# Interface edits in a nanobody designed against thioredoxin

The target was thioredoxin from the Terrabacteria group.

Target sequence: MAIQYVDDESFKEQIKEGFVIVDFFSTTCVPCKAFSRILEELDAELPFINIVKVNTTDYPKLGKENRIFGVPTVQFYKDGEKKFEHVGVMEVEEIKEKITEFMY

Starting nanobody, numbered sequentially along the chain: EVKLVESGGGLVQPGGSLRLSCAASGFTISTYDMGWYRQTPGKQRDLVADILSNGSTIYGDSVKGRFTISRDNTKNTVYLQMNSLKPEDTAVYYCAADRIDPNEKFYWGQGTQVTVSS

Predicted structure:
């Protein structure tokens, strides 16, 4: 499974090592639904990329501590370090460009 | 029109106390997460304290045990009691309402300056 939904503890574990894409979303967010479909397309093309989804409705502390003030917000982590952040929807080609820039 | 107005900031000596107030209008605070965030120049706004719609509270690690968030639904107002203040608490403090527009961004007040200095 390349796409995982996390809680407070599993978030730390999932971003700890390797390259991880994190999508912060909320339950009623319409642009988040569009972005989720884009991430499913990305996952189908690049199934080795780990994608972590954080529901900020269910886990408000994760959102607030990570300074998520708008959704969707995507972050890239490499070995536990945040490398990239974008607020709003990104198209699949934009995500791929950023993966190339930050994965290595 | 949604409006958040902060008050209660000012200059205080280390070890002192302040109480911040955030008067809300245009919506009912009890149905949303309400919080206090702080910002120093050149940095992002950081969580200080948040009170969720269900009444649960969240505190930033550096203020836990010293600050208390509360709300008074009859006055549509959120409070931040700040005790044992330190110079590192110096910042602009913003009141925020989470997801009045859940597809967009936090709604923010104008901020109130807190300065802790001898």
């Amino acid at each position: 499974m390349a796409i995982q939904y996390v809680d407070d503890e599993s978030f730390k574990e999932q971003i700890k090592e390797g390259f991880v894409i994190v999508d912060f979303f909320s339950t009623t967010c319409v642009p988040c639904k569009a972005f989720s479909r884009i991430l499913e397309e990305l996952d189908a093309e690049l199934p080795f990329i780990n994608i972590v989804k954080v529901n900020t409705t269910d886990y408000p502390k994760l959102g607030k501590e990570n300074r998520i003030f708008g959704v969707p917000t995507v972050q890239f982590y490499k070995d536990g370090e945040k490398k990239f952040e974008h607020v709003g929807v990104m198209e699949v080609e934009e995500i791929k460009e950023k993966i190339t820039e930050f994965m290595y | 029109e949604v409006k958040l107005v902060e008050s209660g900031g000012g200059l205080v000596q280390p070890g002192g106390s302040l109480r911040l107030s955030c008067a809300a209008s245009g919506f009912t605070i009890s149905t949303y997460d309400m919080g206090w965030y702080r910002q120093t120049p050149g940095k992002q706004r950081d969580l200080v304290a948040d009170i969720l719609s269900n009444g649960s509270t969240i505190y930033g690690d550096s203020v836990k045990g010293r600050f208390t968030i509360s709300r008074d639904n009859t006055k549509n107002t959120v409070y931040l009691q700040m005790n044992s203040l330190k110079p590192e608490d110096t910042a602009v403090y913003y009141c925020a309402a989470d997801r009045i527009d859940p597809n967009e961004k936090f709604y923010w007040g104008q901020g109130t300056q807190v300065t802790v200095s001898s």

Every structure and outcome below came from computational prediction, and none was confirmed by experiment.

## I58Q/E104M

I58Q/E104M was a far poorer predicted binder than the starting design, which remained the incumbent. In the nanobody, CDR2 Ile58 had rested against target Pro60 and Lys61, and CDR3 Glu104 had formed a backbone-to-backbone hydrogen bond with target Val71. The variant could not be placed reliably. A polar glutamine may have suited the proline ring less well, although neither edit was tested alone.

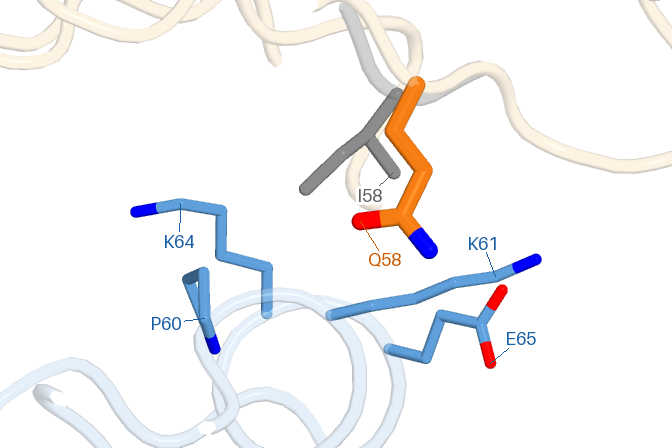
I58Q overlaid on the starting pose, with the old side chain gray, the new one orange, and target Pro60, Lys61, Lys64 and Glu65 blue. Only one of the repeated predictions is pictured each time, with dashes for its possible hydrogen bonds; the text counts only contacts that most of the models share.

## D50I/I58R/F106R

Combining D50I/I58R/F106R also gave a much poorer predicted binder, with no dependable pose. The edits replaced CDR2 Asp50, which formed a salt bridge with target Lys64, Ile58 beside target Lys61, and CDR3 Phe106, which lay against target Phe69. Removing an acid and adding arginines plausibly brought too much positive charge toward the target lysines, besides sacrificing nonpolar packing.

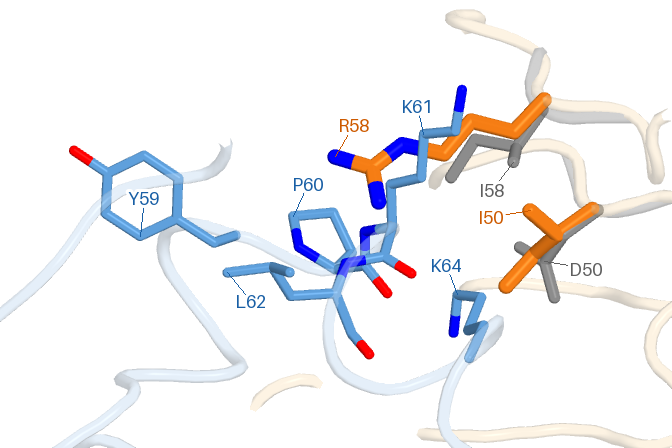
I58R and D50I superimposed on the starting pose near target Pro60, Lys61 and Lys64.

## N103E/E104Q

The CDR3 variant N103E/E104Q was a far better predicted binder and became the incumbent. Asn103 had only grazed target Val71, and Glu103 made no consistent contact. Gln104 lay against target Gly70 and hydrogen-bonded to the Val71 backbone. A neutral amide may have suited this uncharged stretch of loop better than a carboxylate, but the gain could not be assigned to either edit.

The pose also shifted. Binder Arg45 gained a backbone hydrogen bond to target Arg67, Leu47 reached target Glu65, and Asp98 met target Phe69. Binder Asp50 lost its salt bridge to target Lys64, suggesting that this pairing was dispensable.

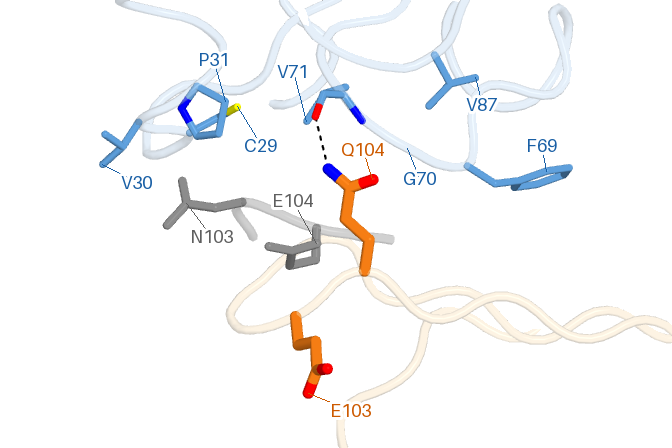
E104Q and N103E with target Phe69, Gly70, Val71 and neighbouring residues.

## I100H/F106Y

Relative to the new incumbent, I100H/F106Y was a poorer predicted binder. CDR3 Ile100 had leaned on target Val71, whereas the more polar His100 found no lasting partner. Tyr106 stayed against target Phe69 and added a hydrogen bond to Lys64.

The nanobody moved, recovering the Asp50 salt bridge but losing the hydrogen bonds from its Gln44 and Arg45 to target Arg67 and the salt bridge from its Asp61 to target Lys61. These losses apparently outweighed the gains.

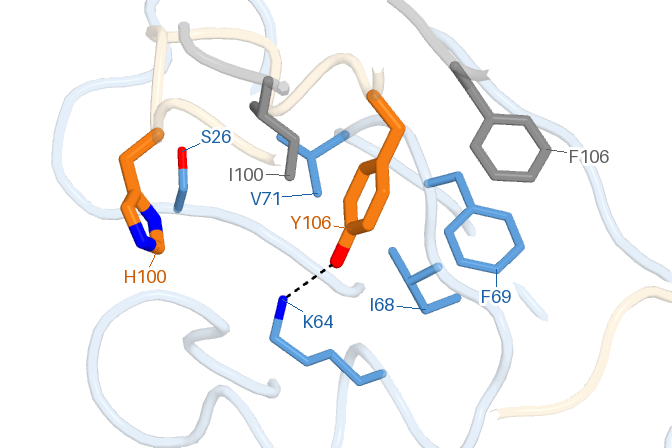
F106Y and I100H beside target Lys64, Phe69 and Val71.

## I58L/D98E/D101Y

A far poorer predicted binder resulted from I58L/D98E/D101Y, and its placement was uncertain. In the incumbent, Ile58 covered target Pro60 and Lys61, CDR3 Asp98 paired with target Lys64 while touching Phe69, and CDR3 Asp101 hydrogen-bonded to target Thr28. Glutamate preserved the charge at position 98, but its extra length may have fitted badly there.

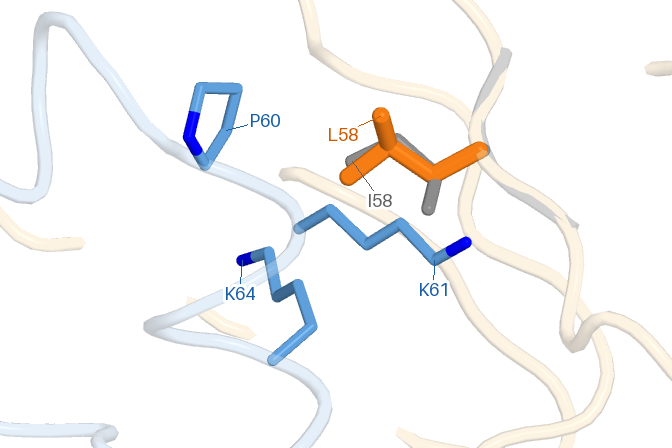
I58L laid over the incumbent's pose, with target Pro60, Lys61 and Lys64.

## I58A/F106T

I58A/F106T made the nanobody a much poorer predicted binder, without a credible pose. Both edits shortened hydrophobic side chains, Ile58 at target Pro60 and Lys61, and Phe106 at target Phe69. Reduced nonpolar coverage of both patches was a likely cause.

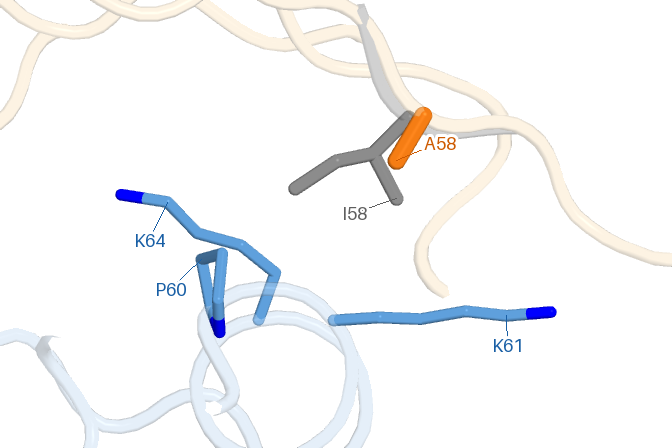
I58A on the incumbent's pose, facing target Pro60, Lys61 and Lys64.

## D98Y/Q104M/F106Y

The D98Y/Q104M/F106Y variant was a far poorer predicted binder. Tyr98 only brushed target Lys64, giving up the aspartate's salt bridge and its Phe69 contact. Met104 spread over target Phe69, Gly70 and Val71 without the glutamine's hydrogen bond, while Tyr106 remained on Phe69. Binder Arg45 also lost its bond to target Arg67, and Ile100 left target Val71. The methionine's added packing seemingly could not replace the lost interactions.

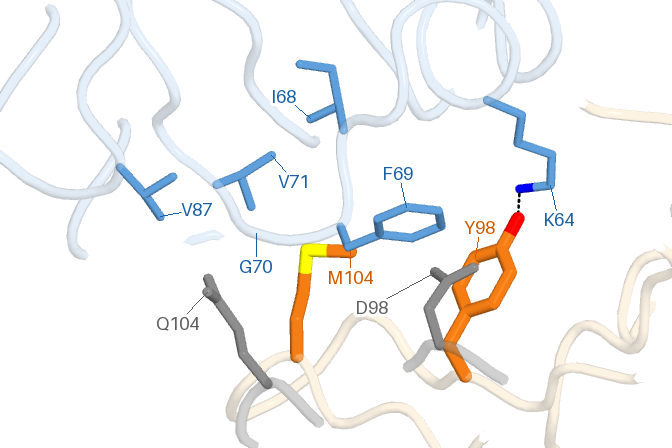
Q104M and D98Y with target Lys64, Phe69, Gly70 and Val71.

## D101Y/Q104D

With D101Y/Q104D, the design became a much poorer predicted binder and had no trustworthy pose. Both original residues had made hydrogen bonds, Asp101 to target Thr28 and Gln104 to the backbone of target Val71. Aspartate is shorter than glutamine, charged, and lacks a side-chain hydrogen-bond donor, which may have made it a poor match for that backbone.

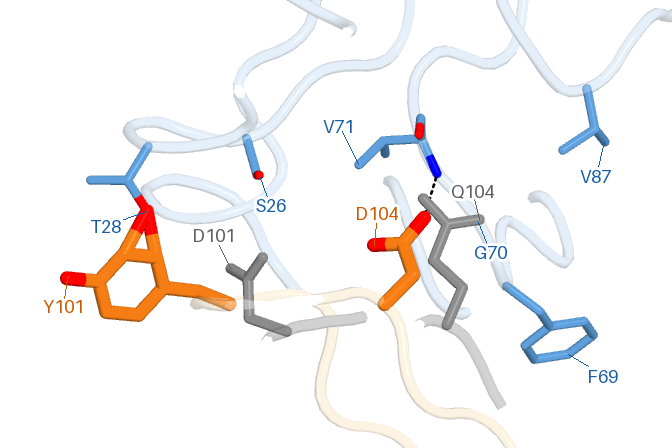
Q104D and D101Y near target Thr28, Gly70 and Val71.

## D101G/E103N/F106H

D101G/E103N/F106H likewise produced a far poorer predicted binder that could not be positioned with confidence. Glycine removed the side chain facing target Thr28, histidine put a smaller, more polar ring opposite target Phe69, and position 103, which had no regular contact, reverted to asparagine. A looser CDR3 and weaker aromatic packing were both possible explanations.

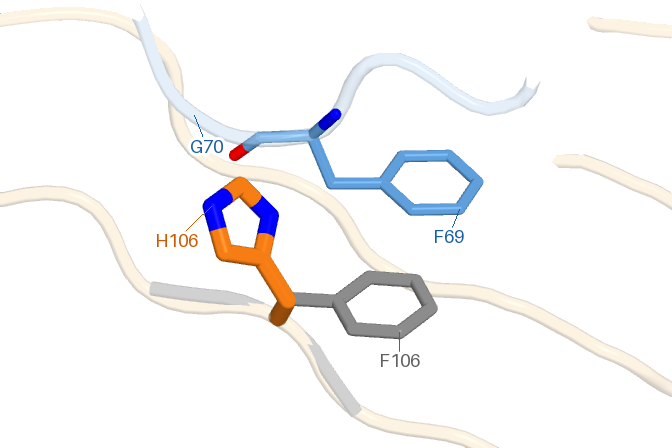
F106H overlaid on the incumbent's pose beside target Phe69 and Gly70.

## D50A/I58Q/D98E

Compared with the incumbent, D50A/I58Q/D98E was a much poorer predicted binder, and its pose was unresolved. Binder Asp50 and Asp98 had both contacted target Lys64, with Ile58 nearby on target Pro60 and Lys61. Removing one acid and lengthening the other may have disrupted the fit around Lys64, though the polar Gln58 could also have contributed.

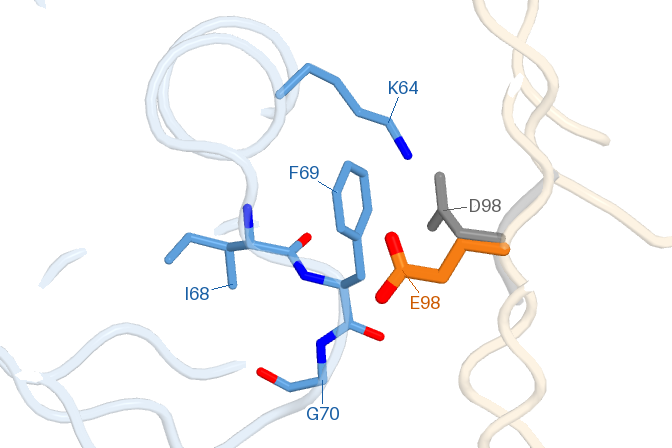
D98E superimposed on the incumbent's pose among target Lys64, Ile68, Phe69 and Gly70.

## D50N/I100L/F106V

The edits D50N/I100L/F106V yielded a far poorer predicted binder with no reliable placement. The original residues had touched target Lys64, Val71 and Phe69, respectively. Positions 100 and 106 both stayed hydrophobic, so the decline may have reflected their altered shapes or the loss of negative charge near the lysine.

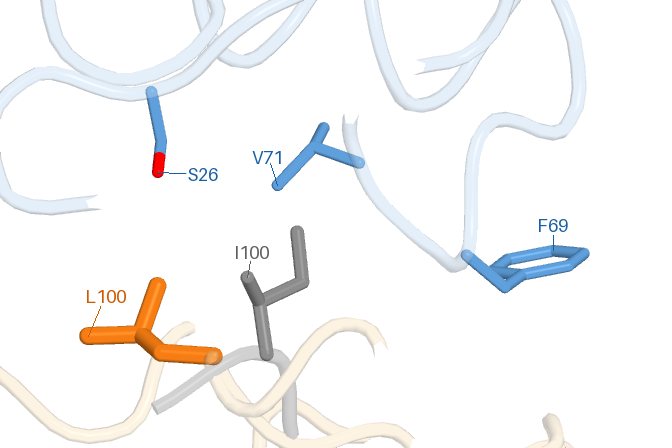
I100L on the incumbent's pose, with target Ser26, Phe69 and Val71.

## S56R/I58L/D101Y

S56R/I58L/D101Y was about as good a predicted binder as the incumbent and was not carried forward. In CDR2, Arg56 reached target Pro60 where serine had made no stable contact, and Leu58 preserved the packing against Pro60 and Lys61. Tyr101 barely reached target Thr28, losing the aspartate's hydrogen bond, while binder Tyr59 gained a backbone hydrogen bond to target Lys61.

The tolerance of I58L and D101Y here pointed to D98E as the liability in I58L/D98E/D101Y, unless Arg56 was compensating for them.

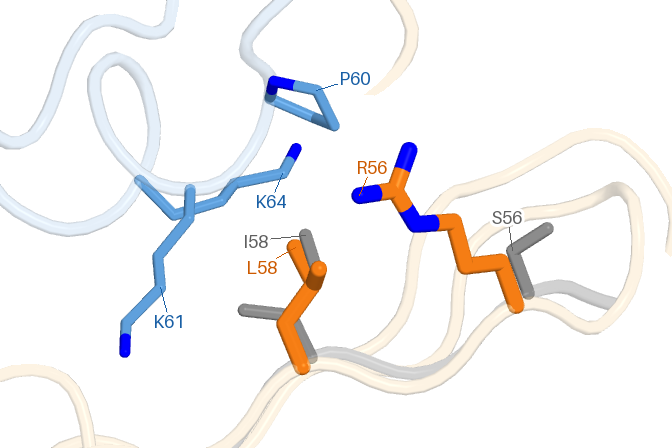
I58L and S56R next to target Pro60, Lys61 and Lys64.

## N54S/I100F/D101Y

A better predicted binder emerged from N54S/I100F/D101Y, and these edits joined N103E/E104Q in the incumbent. Where Ile100 had contacted target Val71, Phe100 extended along Ile68, Phe69, Gly70 and Val71. Tyr101 rested on target Thr28 in place of the earlier hydrogen bond. CDR2 position 54 had no persistent contact before or after, and binder Gln104 lost its packing on target Gly70.

The broad phenyl ring covering a largely nonpolar loop was the most plausible source of the gain, although no variant isolated it.

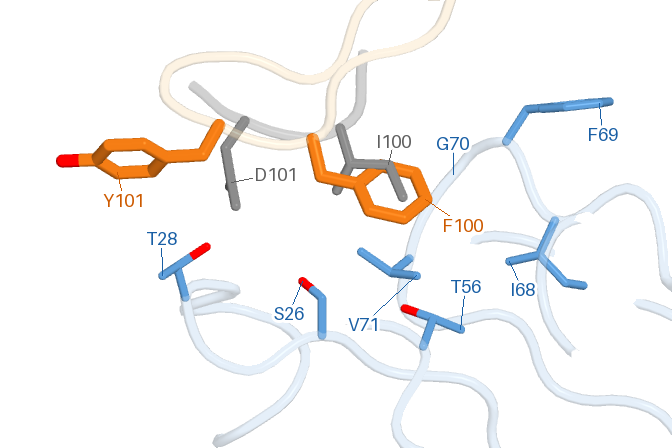
I100F and D101Y with target Thr28 and the segment from Ile68 to Val71.

## D33I/Y59D/Q104V

Built on this incumbent, D33I/Y59D/Q104V was a far poorer predicted binder and lacked a convincing pose. CDR1 Asp33 had formed a salt bridge with target Lys64, CDR2 Tyr59 had skimmed target Lys61, and Gln104 had hydrogen-bonded to target Val71. Branched hydrocarbons at positions 33 and 104 probably served those polar interactions badly.

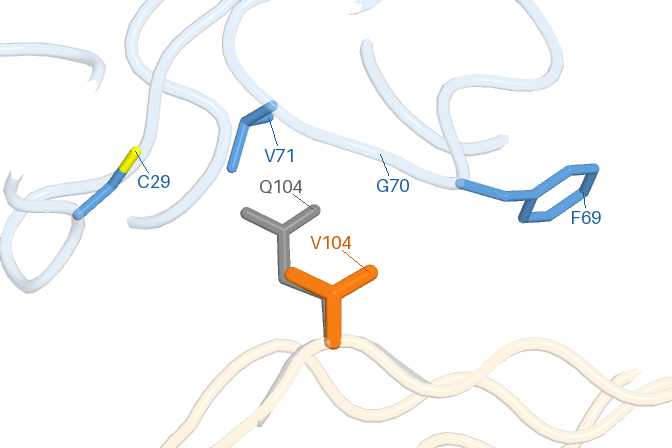
Q104V laid over the incumbent's pose near target Cys29, Phe69, Gly70 and Val71.

## I58D/Y59W

The adjacent edits I58D/Y59W gave a much poorer predicted binder, again with uncertain placement. Ile58 had covered target Pro60 and Lys61, while binder Tyr59 made only marginal contact. Although an acid can pair with lysine, the proline ring and the lysine's hydrocarbon stem may have required a nonpolar partner. The bulk of tryptophan was another possible cause.

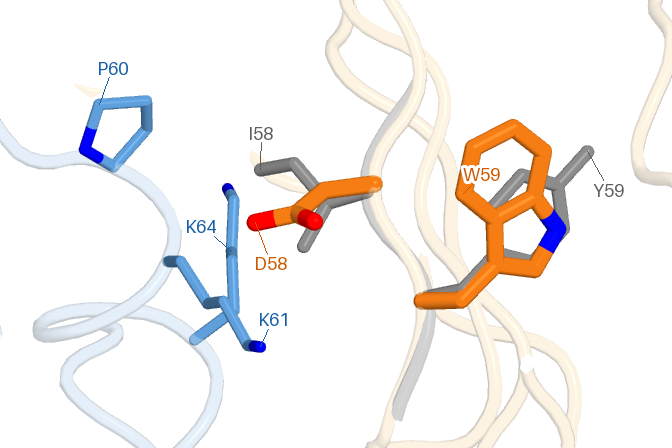
I58D and Y59W on the incumbent's pose, opposite target Pro60, Lys61 and Lys64.

## L52F/I58R/F106W

L52F/I58R/F106W proved a far poorer predicted binder, for which no pose was dependable. Each edit enlarged a packing residue: CDR2 Leu52 at target Pro60, Ile58 at target Pro60 and Lys61, and Phe106 at target Phe69. Crowding, or repulsion between the arginine and the target lysines, could have accounted for the result.

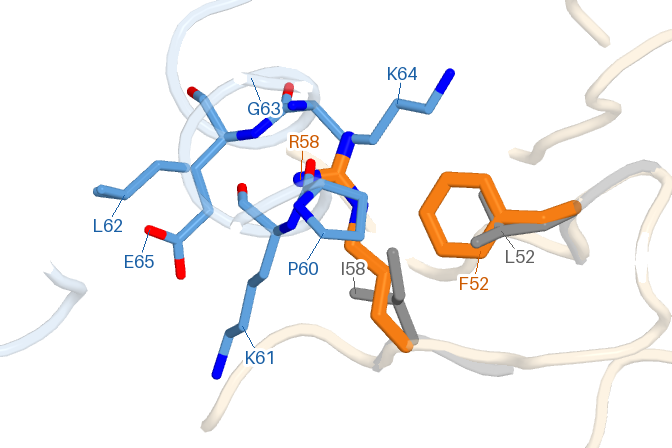
I58R and L52F overlaid on the incumbent's pose along target Pro60 to Glu65.

## I58F/D98I

Introducing I58F/D98I led to a much poorer predicted binder. Phe58 retained the contacts with target Pro60 and Lys61, and Ile98 lay against target Lys64 and Phe69 but could not form the aspartate's salt bridge. Because packing persisted at both sites, the missing charge pair was the likelier explanation, though a cost from Phe58 was not excluded.

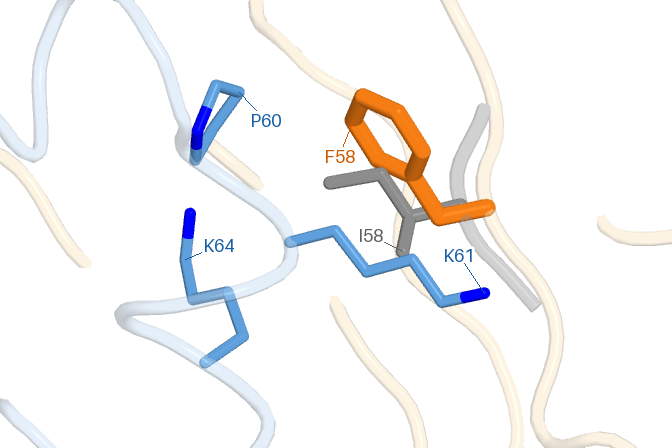
I58F beside target Pro60, Lys61 and Lys64.

## L52T/F106L

L52T/F106L was a poorer predicted binder, leaving the incumbent unchanged. Thr52 did not maintain the leucine's contact with target Pro60. Leu106 still touched target Phe69, and binder Gln104 regained its contact with target Gly70. Leucine thus appeared able to occupy position 106, with the decline arising from the missing ring, the lost proline contact, or both.

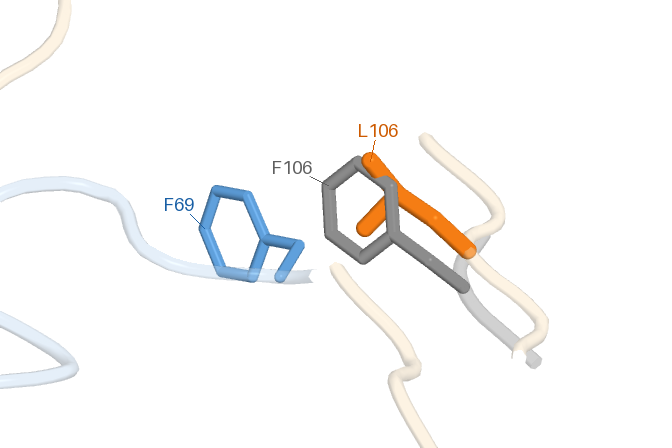
F106L facing target Phe69.

## The combined design: N54S/I100F/D101Y/N103E/E104Q

The best design carried N54S/I100F/D101Y/N103E/E104Q. It was a far better predicted binder than the starting nanobody, and its interface was modelled with moderate confidence.

Final sequence: EVKLVESGGGLVQPGGSLRLSCAASGFTISTYDMGWYRQTPGKQRDLVADILSSGSTIYGDSVKGRFTISRDNTKNTVYLQMNSLKPEDTAVYYCAADRFYPEQKFYWGQGTQVTVSS

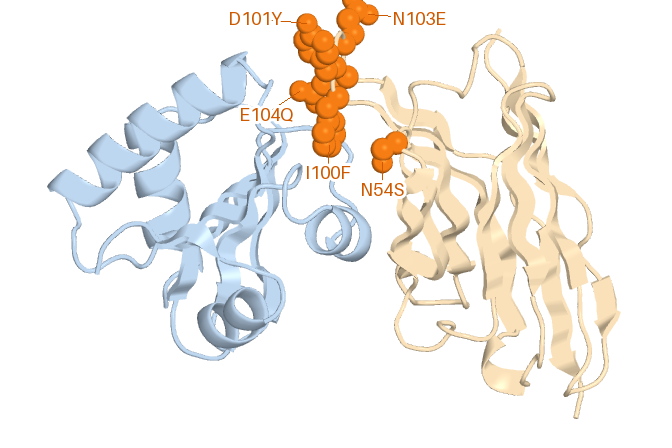
The final complex, with thioredoxin pale blue, the nanobody pale orange, and side chains that differ from the start as orange spheres.

On the target loop from Ile68 to Val71, the predictions favored aromatic packing together with a neutral hydrogen-bonding residue. Binder Phe100 spanned the loop, Phe106 joined framework Tyr37 and Trp108 around target Phe69, and Gln104 bonded to the backbone of target Val71. Nearby, framework Gln44, Arg45 and Asp46 held target Arg67, although the framework was never edited.

On the helical patch, the predictions favored binder aspartates at 33 and 98 pairing with target Lys64, with Asp50 alongside. Target Pro60 was best served by medium-sized aliphatic residues, namely Leu52 and isoleucine or possibly leucine at 58.

Because every variant combined edits, these preferences remained inferences. The predictions argued against replacing the aspartates around target Lys64, even with glutamate at 98, against small, polar or charged residues at binder position 58, and against giving up the amide of Gln104 or the plain phenyl ring of Phe106.